An exposed tryptophan, small nonpolar side chains and bare backbone, bordered by charges of both signs, pose a mixed problem: a binder must cover the greasy surface without stranding polar groups away from water. Here that site belonged to a glutaredoxin domain-containing protein from Hyphomicrobiales, and the binder was an antibody Fv.

Target sequence: MYASTYSPVVRRPQTADVAVYGSRWCGITMMVRRHLDRAGVPYRFIDWEAHPEARTQLEWIAGGRIGSPTVTIGGQVLVQPSLRELDWALSRAGYR

Starting design: VH: EVQLVQSGAEVKKPGESLKISCKGSGYNLTNLIIGWVRQMPGKGLEWMGMIRPGNSKKRYSPSFQGQVTISADKSITTAYLQWSSLKASDTAMYYCARAIFIPSGWEFDPWGQGTLVTVSS VL: DIVMTQTPLSSPVTLGQPASISCRSSQSLLGFDGLNNLSWLQQRPGQPPRLLIYKVSTRASGVPDRFSGSGAGTDFTLKISRVEAEDVGVYYCMQSKQTPFTFGGGTKVEIK

Co-folded model of the target and the binder:
């Protein structure tokens, strides 16, 4: 159902945490954040230039190189996803 | 949606080897990370280490480094915990759990059902 | 290593009454995201641990709202607003700010 951040659409399990990692001034990262904002998906932005330890940890999790933006949805890691890839992953995690 | 199923209980003698398993199943196994936790009889929980089966990268708790081997087989999405020579003090319940990084820390959910290892003469 | 200290060791409670469990860490659990890396686990008799709460106060999926967490820095609390029979078990706090991850000693919640 179409609703606010607390609604039947989020009635599904709430263990899926959404985070966006990257450079604050990257145009593609800004686009991904705007997309999440429009979709009403709560997320945290982690500026990895301010927190290099976050980048290092994420590289270990992803098993290789990463780039801005990298999105995590629960345990899933999406390196520089297209908006289509992002939407599909969000749908699988119970958003939208 | 991830489920973790562990191998069955084991009764062993000191000096024997053992390899127990934790198999992941369900949806979204791509970035699975499996942690191992020991619970000695009547005691609390101790984190032993964790592994990413996809590339076999692992971390050990210093207390367990050199004492056990953590390994994985990515083709069947399975992690292993292995002893080359068991001691009576290895008697414990061993749990696996999926490790999820949620900035800036780790959460363990779900947990496997546990594998009881009994080592006695 | 970060040492986690729980009190009380045992918490007998009348059905329907509240329970409160304290957890103290030897170092701040504040992470780079501005959140504290403290989780609560429940272990019912004969069962594996189950994640109840992470990031201090966020309930895991399927956890009833009678469970709540609070705290910051080094002092954290788990509260059960009205204890039910199914809440019997041992509760552990866990820090995941840094390896090795460490647990409190546990608090046994029991009826009466």
């Amino acid at each position: 159902m179409y609703a606010s951040t607390y609604s039947p659409v989020v009635r599904r399990p709430q263990t899926a945490d959404v985070a966006v990692y990257g450079s604050r001034w990257c145009g593609i990262t800004m686009m991904v954040r705007r997309h999440l904002d429009r979709a009403g998906v709560p997320y945290r932005f982690i500026d990895w230039e301010a927190h290099p330890e976050a980048r290092t940890q994420l590289e270990w999790i992803a098993g290789g190189r990463i780039g801005s933006p990298t999105v995590t949805i629960g345990g899933q890691v999406l390196v520089q996803p297209s908006l289509r890839e992002l939407d599909w992953a969000l749908s699988r995690a119970g958003y939208r | 949606e991830v489920q973790l199923v562990q191998s069955g209980a084991e009764v062993k003698k000191p000096g024997e080897s053992l390899k127990i398993s934790c198999k992941g199943s369900g949806y979204n196994l791509t970035n699975l990370i499996i942690g191992w936790v020991r619970q000695m009889p009547g005691k609390g929980l101790e984190w032993m280490g964790m592994i990413r089966p996809g590339n076999s990268k692992k971390r050990y708790s210093p207390s367990f480094q050199g004492q056990v081997t953590i390994s994985a087989d990515k083709s069947i999405t399975t992690a292993y915990l292995q002893w080359s020579s068991l001691k009576a003090s290895d008697t414990a319940m061993y749990y696996c759990a999926r490790a999820i990084f949620i900035p800036s820390g780790w959460e363990f959910d779900p947990w496997g059902q546990g594998t009881l290892v009994t080592v006695s003469s | 290593d970060i040492v986690m200290t729980q009190t009380p060791l045992s918490s007998p409670v009348t059905l329907g009454q509240p329970a409160s469990i304290s957890c103290r860490s030897s170092q701040s659990l504040l992470g780079f995201d501005g959140l504290n890396n403290l989780s609560w686990l429940q272990q019912r008799p004969g069962q594996p641990p189950r994640l109840l709460i992470y990031k201090v106060s966020t309930r895991a999926s399927g956890v009833p709202d009678r469970f709540s967490g609070s705290g910051a820095g080094t002092d954290f609390t788990l509260k059960i607003s009205r204890v039910e029979a199914e809440d019997v078990g041992v509760y552990y706090c866990m820090q995941s700010k840094q390896t090795p991850f460490t647990f409190g000693g546990g608090t046994k919640v029991e009826i009466k």

All structures and binding effects came from computation, not experiment. Binder residues carry VH or VL and are numbered sequentially along each chain; unprefixed residues are the target's. Each round changed the parent sequence, the best design up to that point.

Round 1 paired VH I100T, at a residue lying against G74 and G75, with VL L30G, which had no steady contact. With both in place, the binder appeared to underperform the parent sequence in the model. Threonine kept only G74, suggesting poorer coverage of the glycine loop.

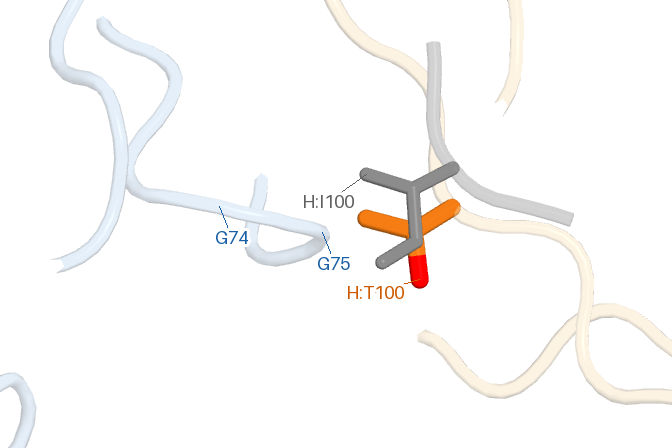
VH I100T is shown beside G74 and G75, with the old side chain gray, the new orange and target residues blue. Only one of the repeated predictions is pictured each time, with dashes for its possible hydrogen bonds; the text goes by what most predictions agree on, which may be fewer bonds.

Round 2 tried VH P103L, where proline touched A19, Y21 and I46 and made a backbone hydrogen bond to R44. Predicted binding seemed stronger than for the parent sequence, and the change was kept. Leucine met R44 and I46, and its backbone bonded to Y21. Proline lacks an amide hydrogen, so the gain may have come from the backbone.

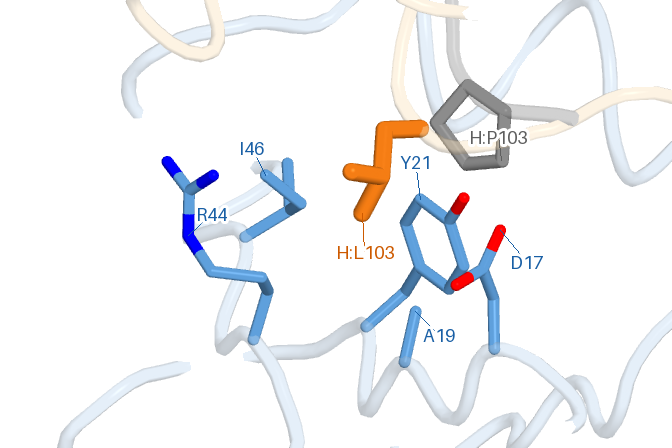
VH P103L is shown with A19, Y21, R44 and I46.

Round 3 combined VH R59E and VH F101R. The arginine had hydrogen-bonded to Q57 and leaned on W60; the phenylalanine had touched Y21, Q57 and I61. Computed affinity came out far behind. The pose shifted, VH E59 only grazed W60, and VH R101 bonded to Q57 but left Y21. Both new charges probably suited this largely nonpolar patch poorly.

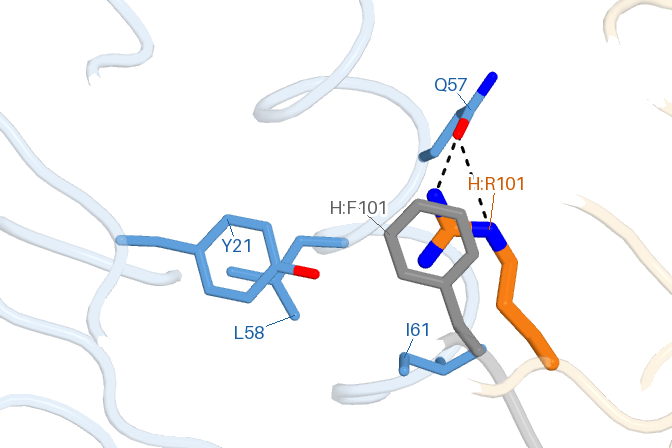
VH F101R is shown with Y21, Q57, L58 and I61.

Round 4 made VH N28R, at a contact with Q76, and VH I33T, at contacts with W60 and I61. Together they were expected to lower affinity. Arginine bonded to the R92 backbone but brought two positive charges together, while threonine lost I61. Either could have hurt.

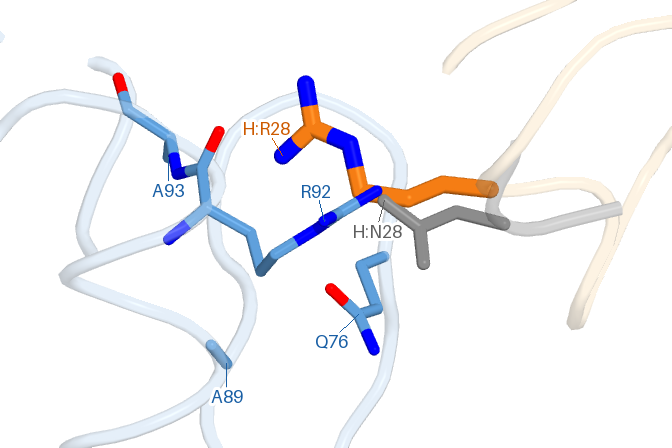
VH N28R is shown near Q76 and R92, with the old binder laid onto the new pose.

Round 5 tried VH W106F and VL F32P. Tryptophan had covered W60 and I61; phenylalanine had spanned I46, H51, E53 and A54. Against the parent sequence, the variant ranked lower for predicted binding. The pose moved, and the replacements lost W60 and E53 respectively, perhaps for lack of reach.

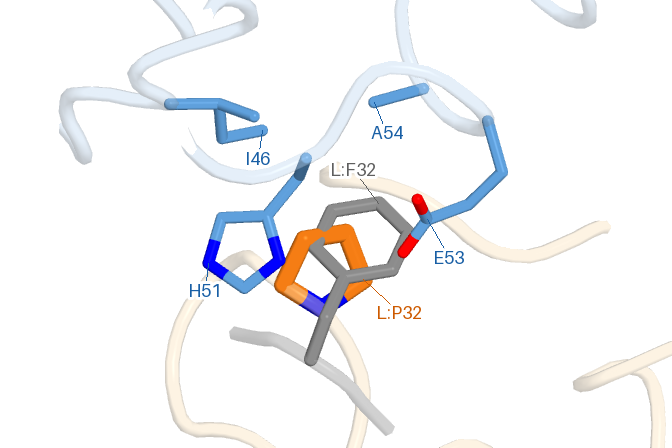
VL F32P is shown with I46, H51, E53 and A54.

Round 6 joined VH N31H, where asparagine bonded to the V77 backbone, with VH I102V, where isoleucine touched D17. The modelled binder gripped better, and both changes were kept. Histidine retained the bond and added I61 and A62, while valine only brushed D17 and Y21. The ring's wider coverage plausibly helped, although neither change was isolated.

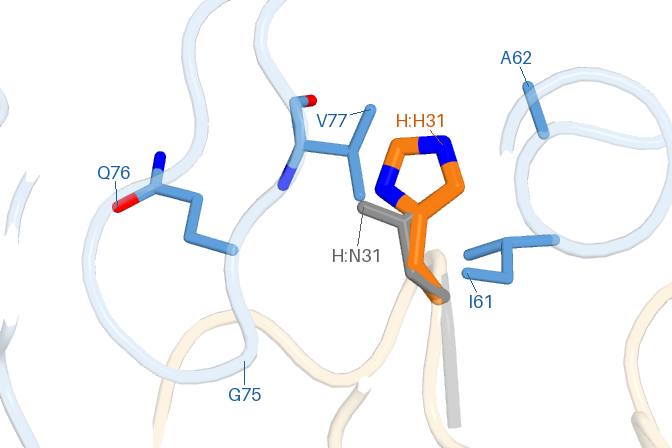
VH N31H is shown with I61, A62 and V77.

Round 7 made VH N55V at a residue that skimmed W60 and G63. The binder appeared to match the parent sequence in predicted binding, and the change was dropped. Valine found no steady contact, but there had apparently been little to lose.

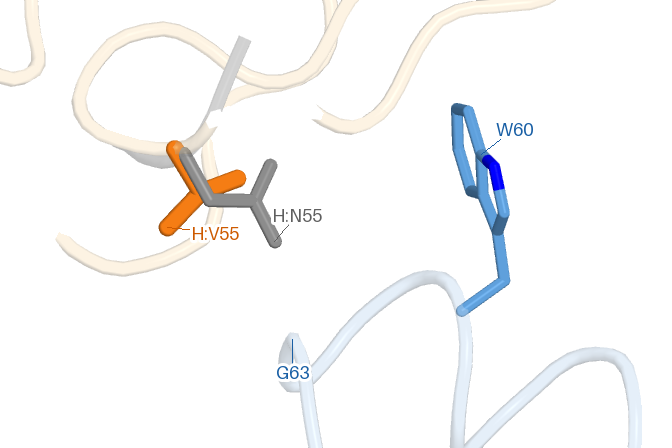
VH N55V is shown near W60 and G63.

Round 8 tested VH I100T alone, again where isoleucine covered G74 and G75. Computed binding seemed weaker than for the parent sequence. Threonine scarcely reached either glycine, suggesting that this bare backbone favored a larger, nonpolar cover.

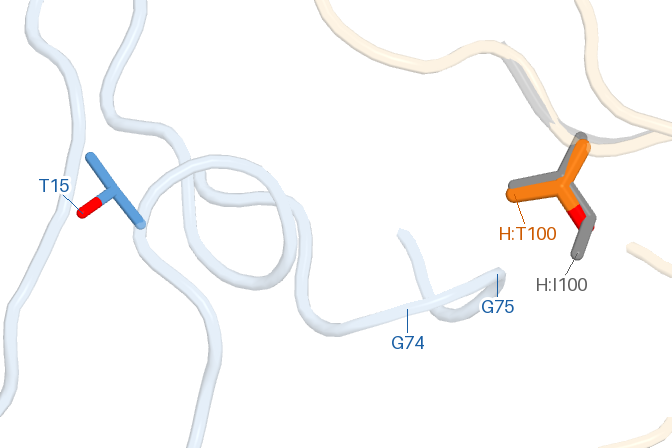
VH I100T is shown with T15, G74 and G75.

Round 9 paired VH R59T, at the contacts with Q57 and W60, with VL S61R, where serine touched P13. Predicted affinity came out behind. Threonine lost the Q57 bond and most contact with W60, and the new arginine approached R11. Lost contact and charge repulsion were both plausible causes.

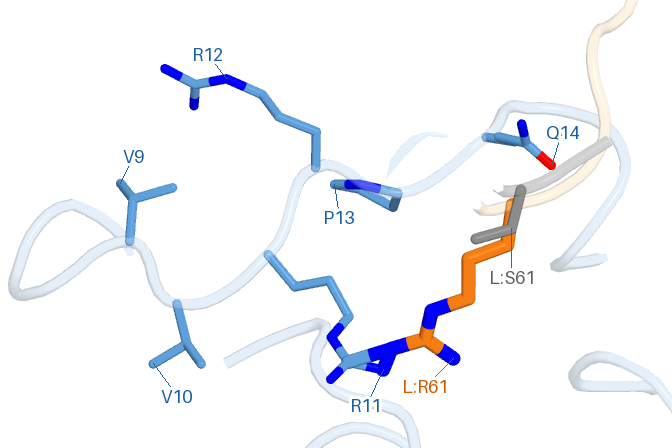
VL S61R is shown near R11, R12 and P13.

Round 10 made VH F101M, where the ring met Y21, Q57 and I61, and VL F32I, where it met I46, H51, E53 and A54. The pair was expected to lower affinity sharply. Methionine kept the same partners, whereas isoleucine lost I46 and A54. Flat rings may have fitted better, but the contacts did not fully explain so large a drop.

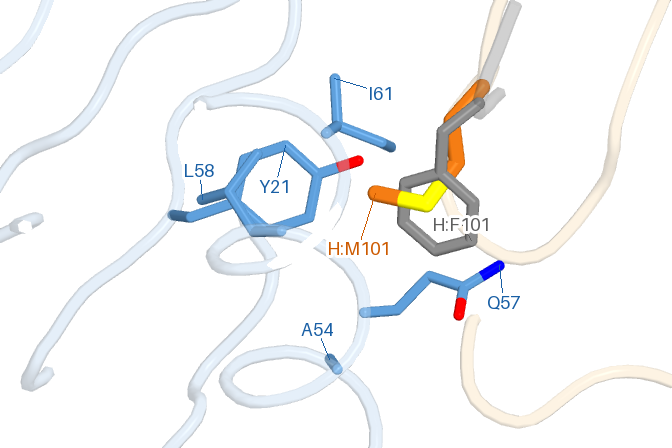
VH F101M is shown with Y21, Q57 and I61.

Round 11 combined VH L103G, where leucine rested on R44 and I46, with VL F32P, again at the ring spanning I46, H51, E53 and A54. The variant ranked about equally for computed binding and was not kept. In a shifted pose, proline held only H51, but glycine preserved the Y21 backbone bond. New contacts from VL D33 to R44 and I46 may have compensated.

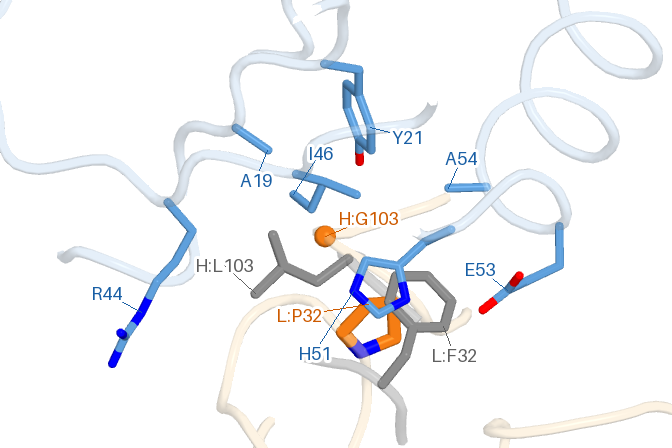
VL F32P and VH L103G are shown with Y21, R44, I46 and H51.

Round 12 tried VH K57N, where lysine lay against W60, and VL F32Y, at that same ring. This binder was predicted to grip better and became the parent sequence. Asparagine added a hydrogen bond to the W60 backbone, VH N55 gained one to the I61 backbone, and tyrosine retained all the ring's partners. The new bonds offered a likely explanation, though tyrosine may have contributed.

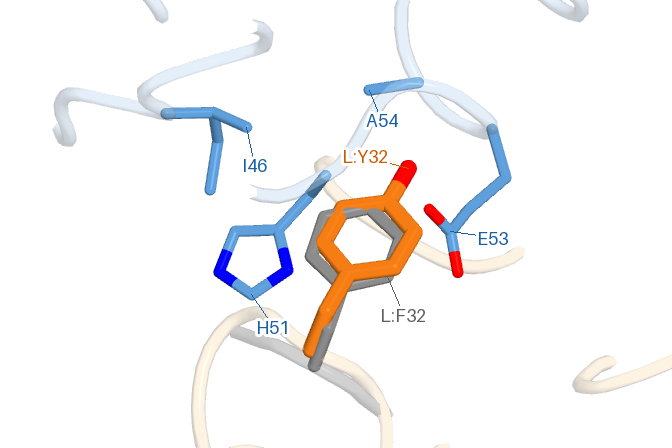
VL F32Y is shown with I46, H51, E53 and A54.

Round 13 made VH E107I and VL T58N, neither at a steady contact. In the model the binder appeared to match the parent sequence, which was retained. Only asparagine reached the target, faintly at Q14, so both positions were probably peripheral.

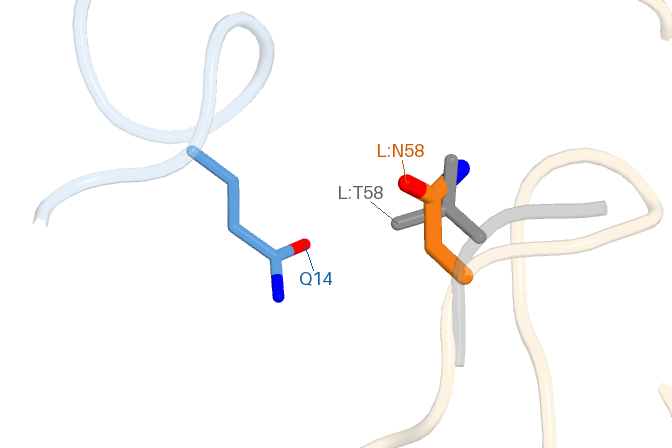
VL T58N is shown beside Q14.

Round 14 paired VH N28Q and VH N57D, whose asparagines by then hydrogen-bonded to R92 and the W60 backbone respectively. Predicted binding seemed level, and neither change was kept. Glutamine bonded to Q76 instead, while aspartate touched W60 without the bond. Added contacts from VH Y27 and VH H31 may have offset the loss.

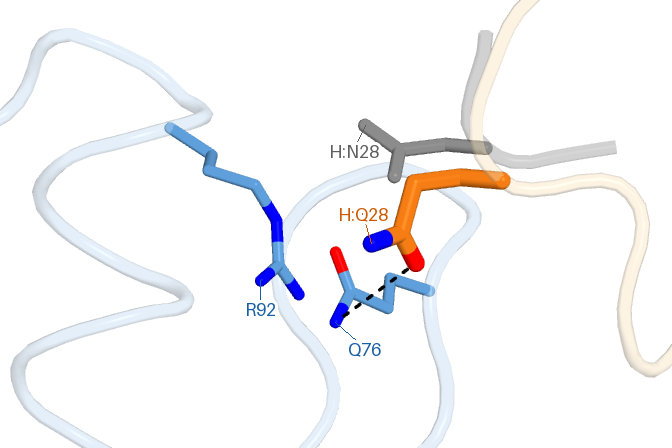
VH N28Q is shown with Q76 and R92.

Round 15 tested VH W106F alone, where tryptophan covered W60 and I61. Set against the parent sequence, its computed affinity came out behind. Phenylalanine touched Q57 and I61 but again lost W60, suggesting that the larger indole was needed to reach it.

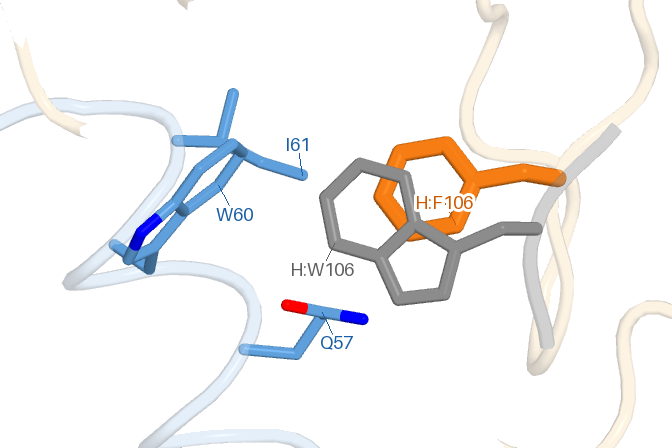
VH W106F is shown with Q57, W60 and I61.

Round 16 joined VH N28D, at the hydrogen bond to R92, with VH L103G, at the contacts with R44 and I46. The changes were expected to raise affinity and were carried forward. Aspartate formed a salt bridge with R92 and touched Q76; glycine gave up leucine's side-chain contacts but kept the Y21 bond. Charge pairing was a plausible reason, although its share was not isolated.

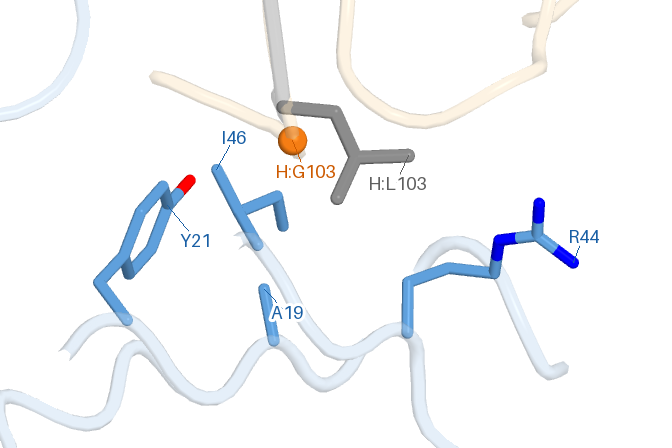
VH L103G is shown with A19, Y21, R44 and I46.

Round 17 made VH R59S, at the contacts with Q57 and W60, and VH V102A, where valine touched A16. The variant ranked lower for predicted binding. Serine lost the Q57 bond, and both replacements only grazed the target, probably because they were too short.

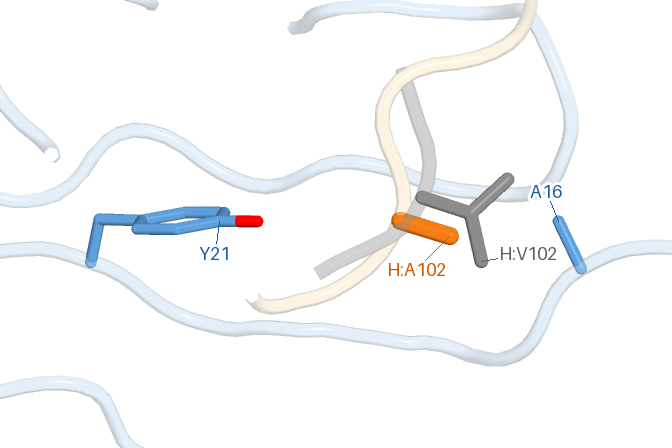
VH V102A is shown near A16 and Y21.

Round 18 tried VH R52S, where arginine hydrogen-bonded to the I61 backbone. The modelled binder gripped about as well, and the parent sequence stood. Serine made only faint contact with W60 and I61, but VH H31 gained I61 and VH N55 gained G63, perhaps making up the difference.

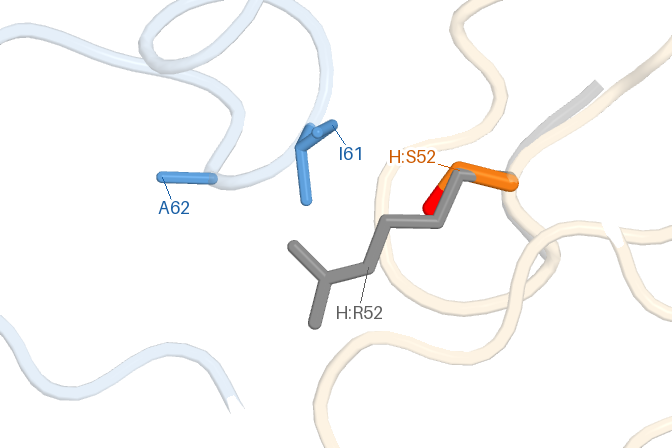
VH R52S is shown with I61 and A62.

The best design came from round 16 and ranked far above the start in predicted binding, with a confidently modelled interface. Relative to the start, it carried VH N28D, VH N31H, VH K57N, VH I102V, VH P103G and VL F32Y.

Final design: VH: EVQLVQSGAEVKKPGESLKISCKGSGYDLTHLIIGWVRQMPGKGLEWMGMIRPGNSNKRYSPSFQGQVTISADKSITTAYLQWSSLKASDTAMYYCARAIFVGSGWEFDPWGQGTLVTVSS VL: DIVMTQTPLSSPVTLGQPASISCRSSQSLLGYDGLNNLSWLQQRPGQPPRLLIYKVSTRASGVPDRFSGSGAGTDFTLKISRVEAEDVGVYYCMQSKQTPFTFGGGTKVEIK

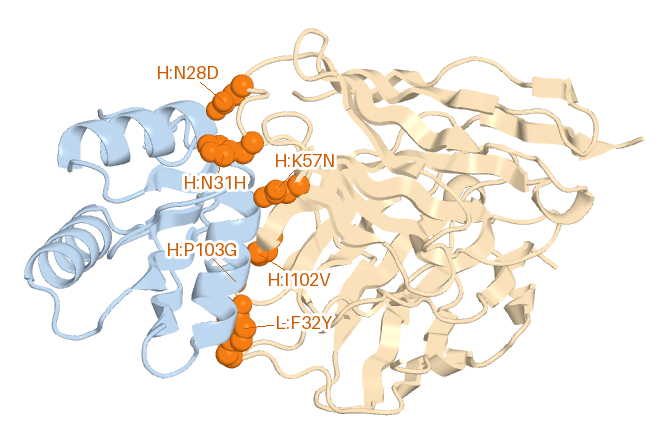
The whole final complex is shown with the target pale blue, the binder pale orange and side chains that differ from the start as orange spheres.

The predictions favored broad coverage of the helix bearing Q57, W60 and I61: tryptophan at VH 106, phenylalanine at VH 101, isoleucine at VH 33 and a long, hydrogen-bonding arginine at VH 59. Beside it, they favored isoleucine at VH 100 over G74 and G75, and an aromatic ring at VL 32, although proline there was tolerated in one combination. Of these preferences, only those at VH 100 and VH 106 rested on single changes.

Around that core, the better-ranked designs satisfied polar groups, with aspartate at VH 28 facing R92, asparagine at VH 57 bonding to the W60 backbone, and leucine or glycine in place of proline at VH 103, offering a backbone bond to Y21. They also placed histidine at VH 31 against V77. The predictions argued against shrinking the core side chains, making the nonpolar ones polar or charged, and bringing positive charge near R92 or R11.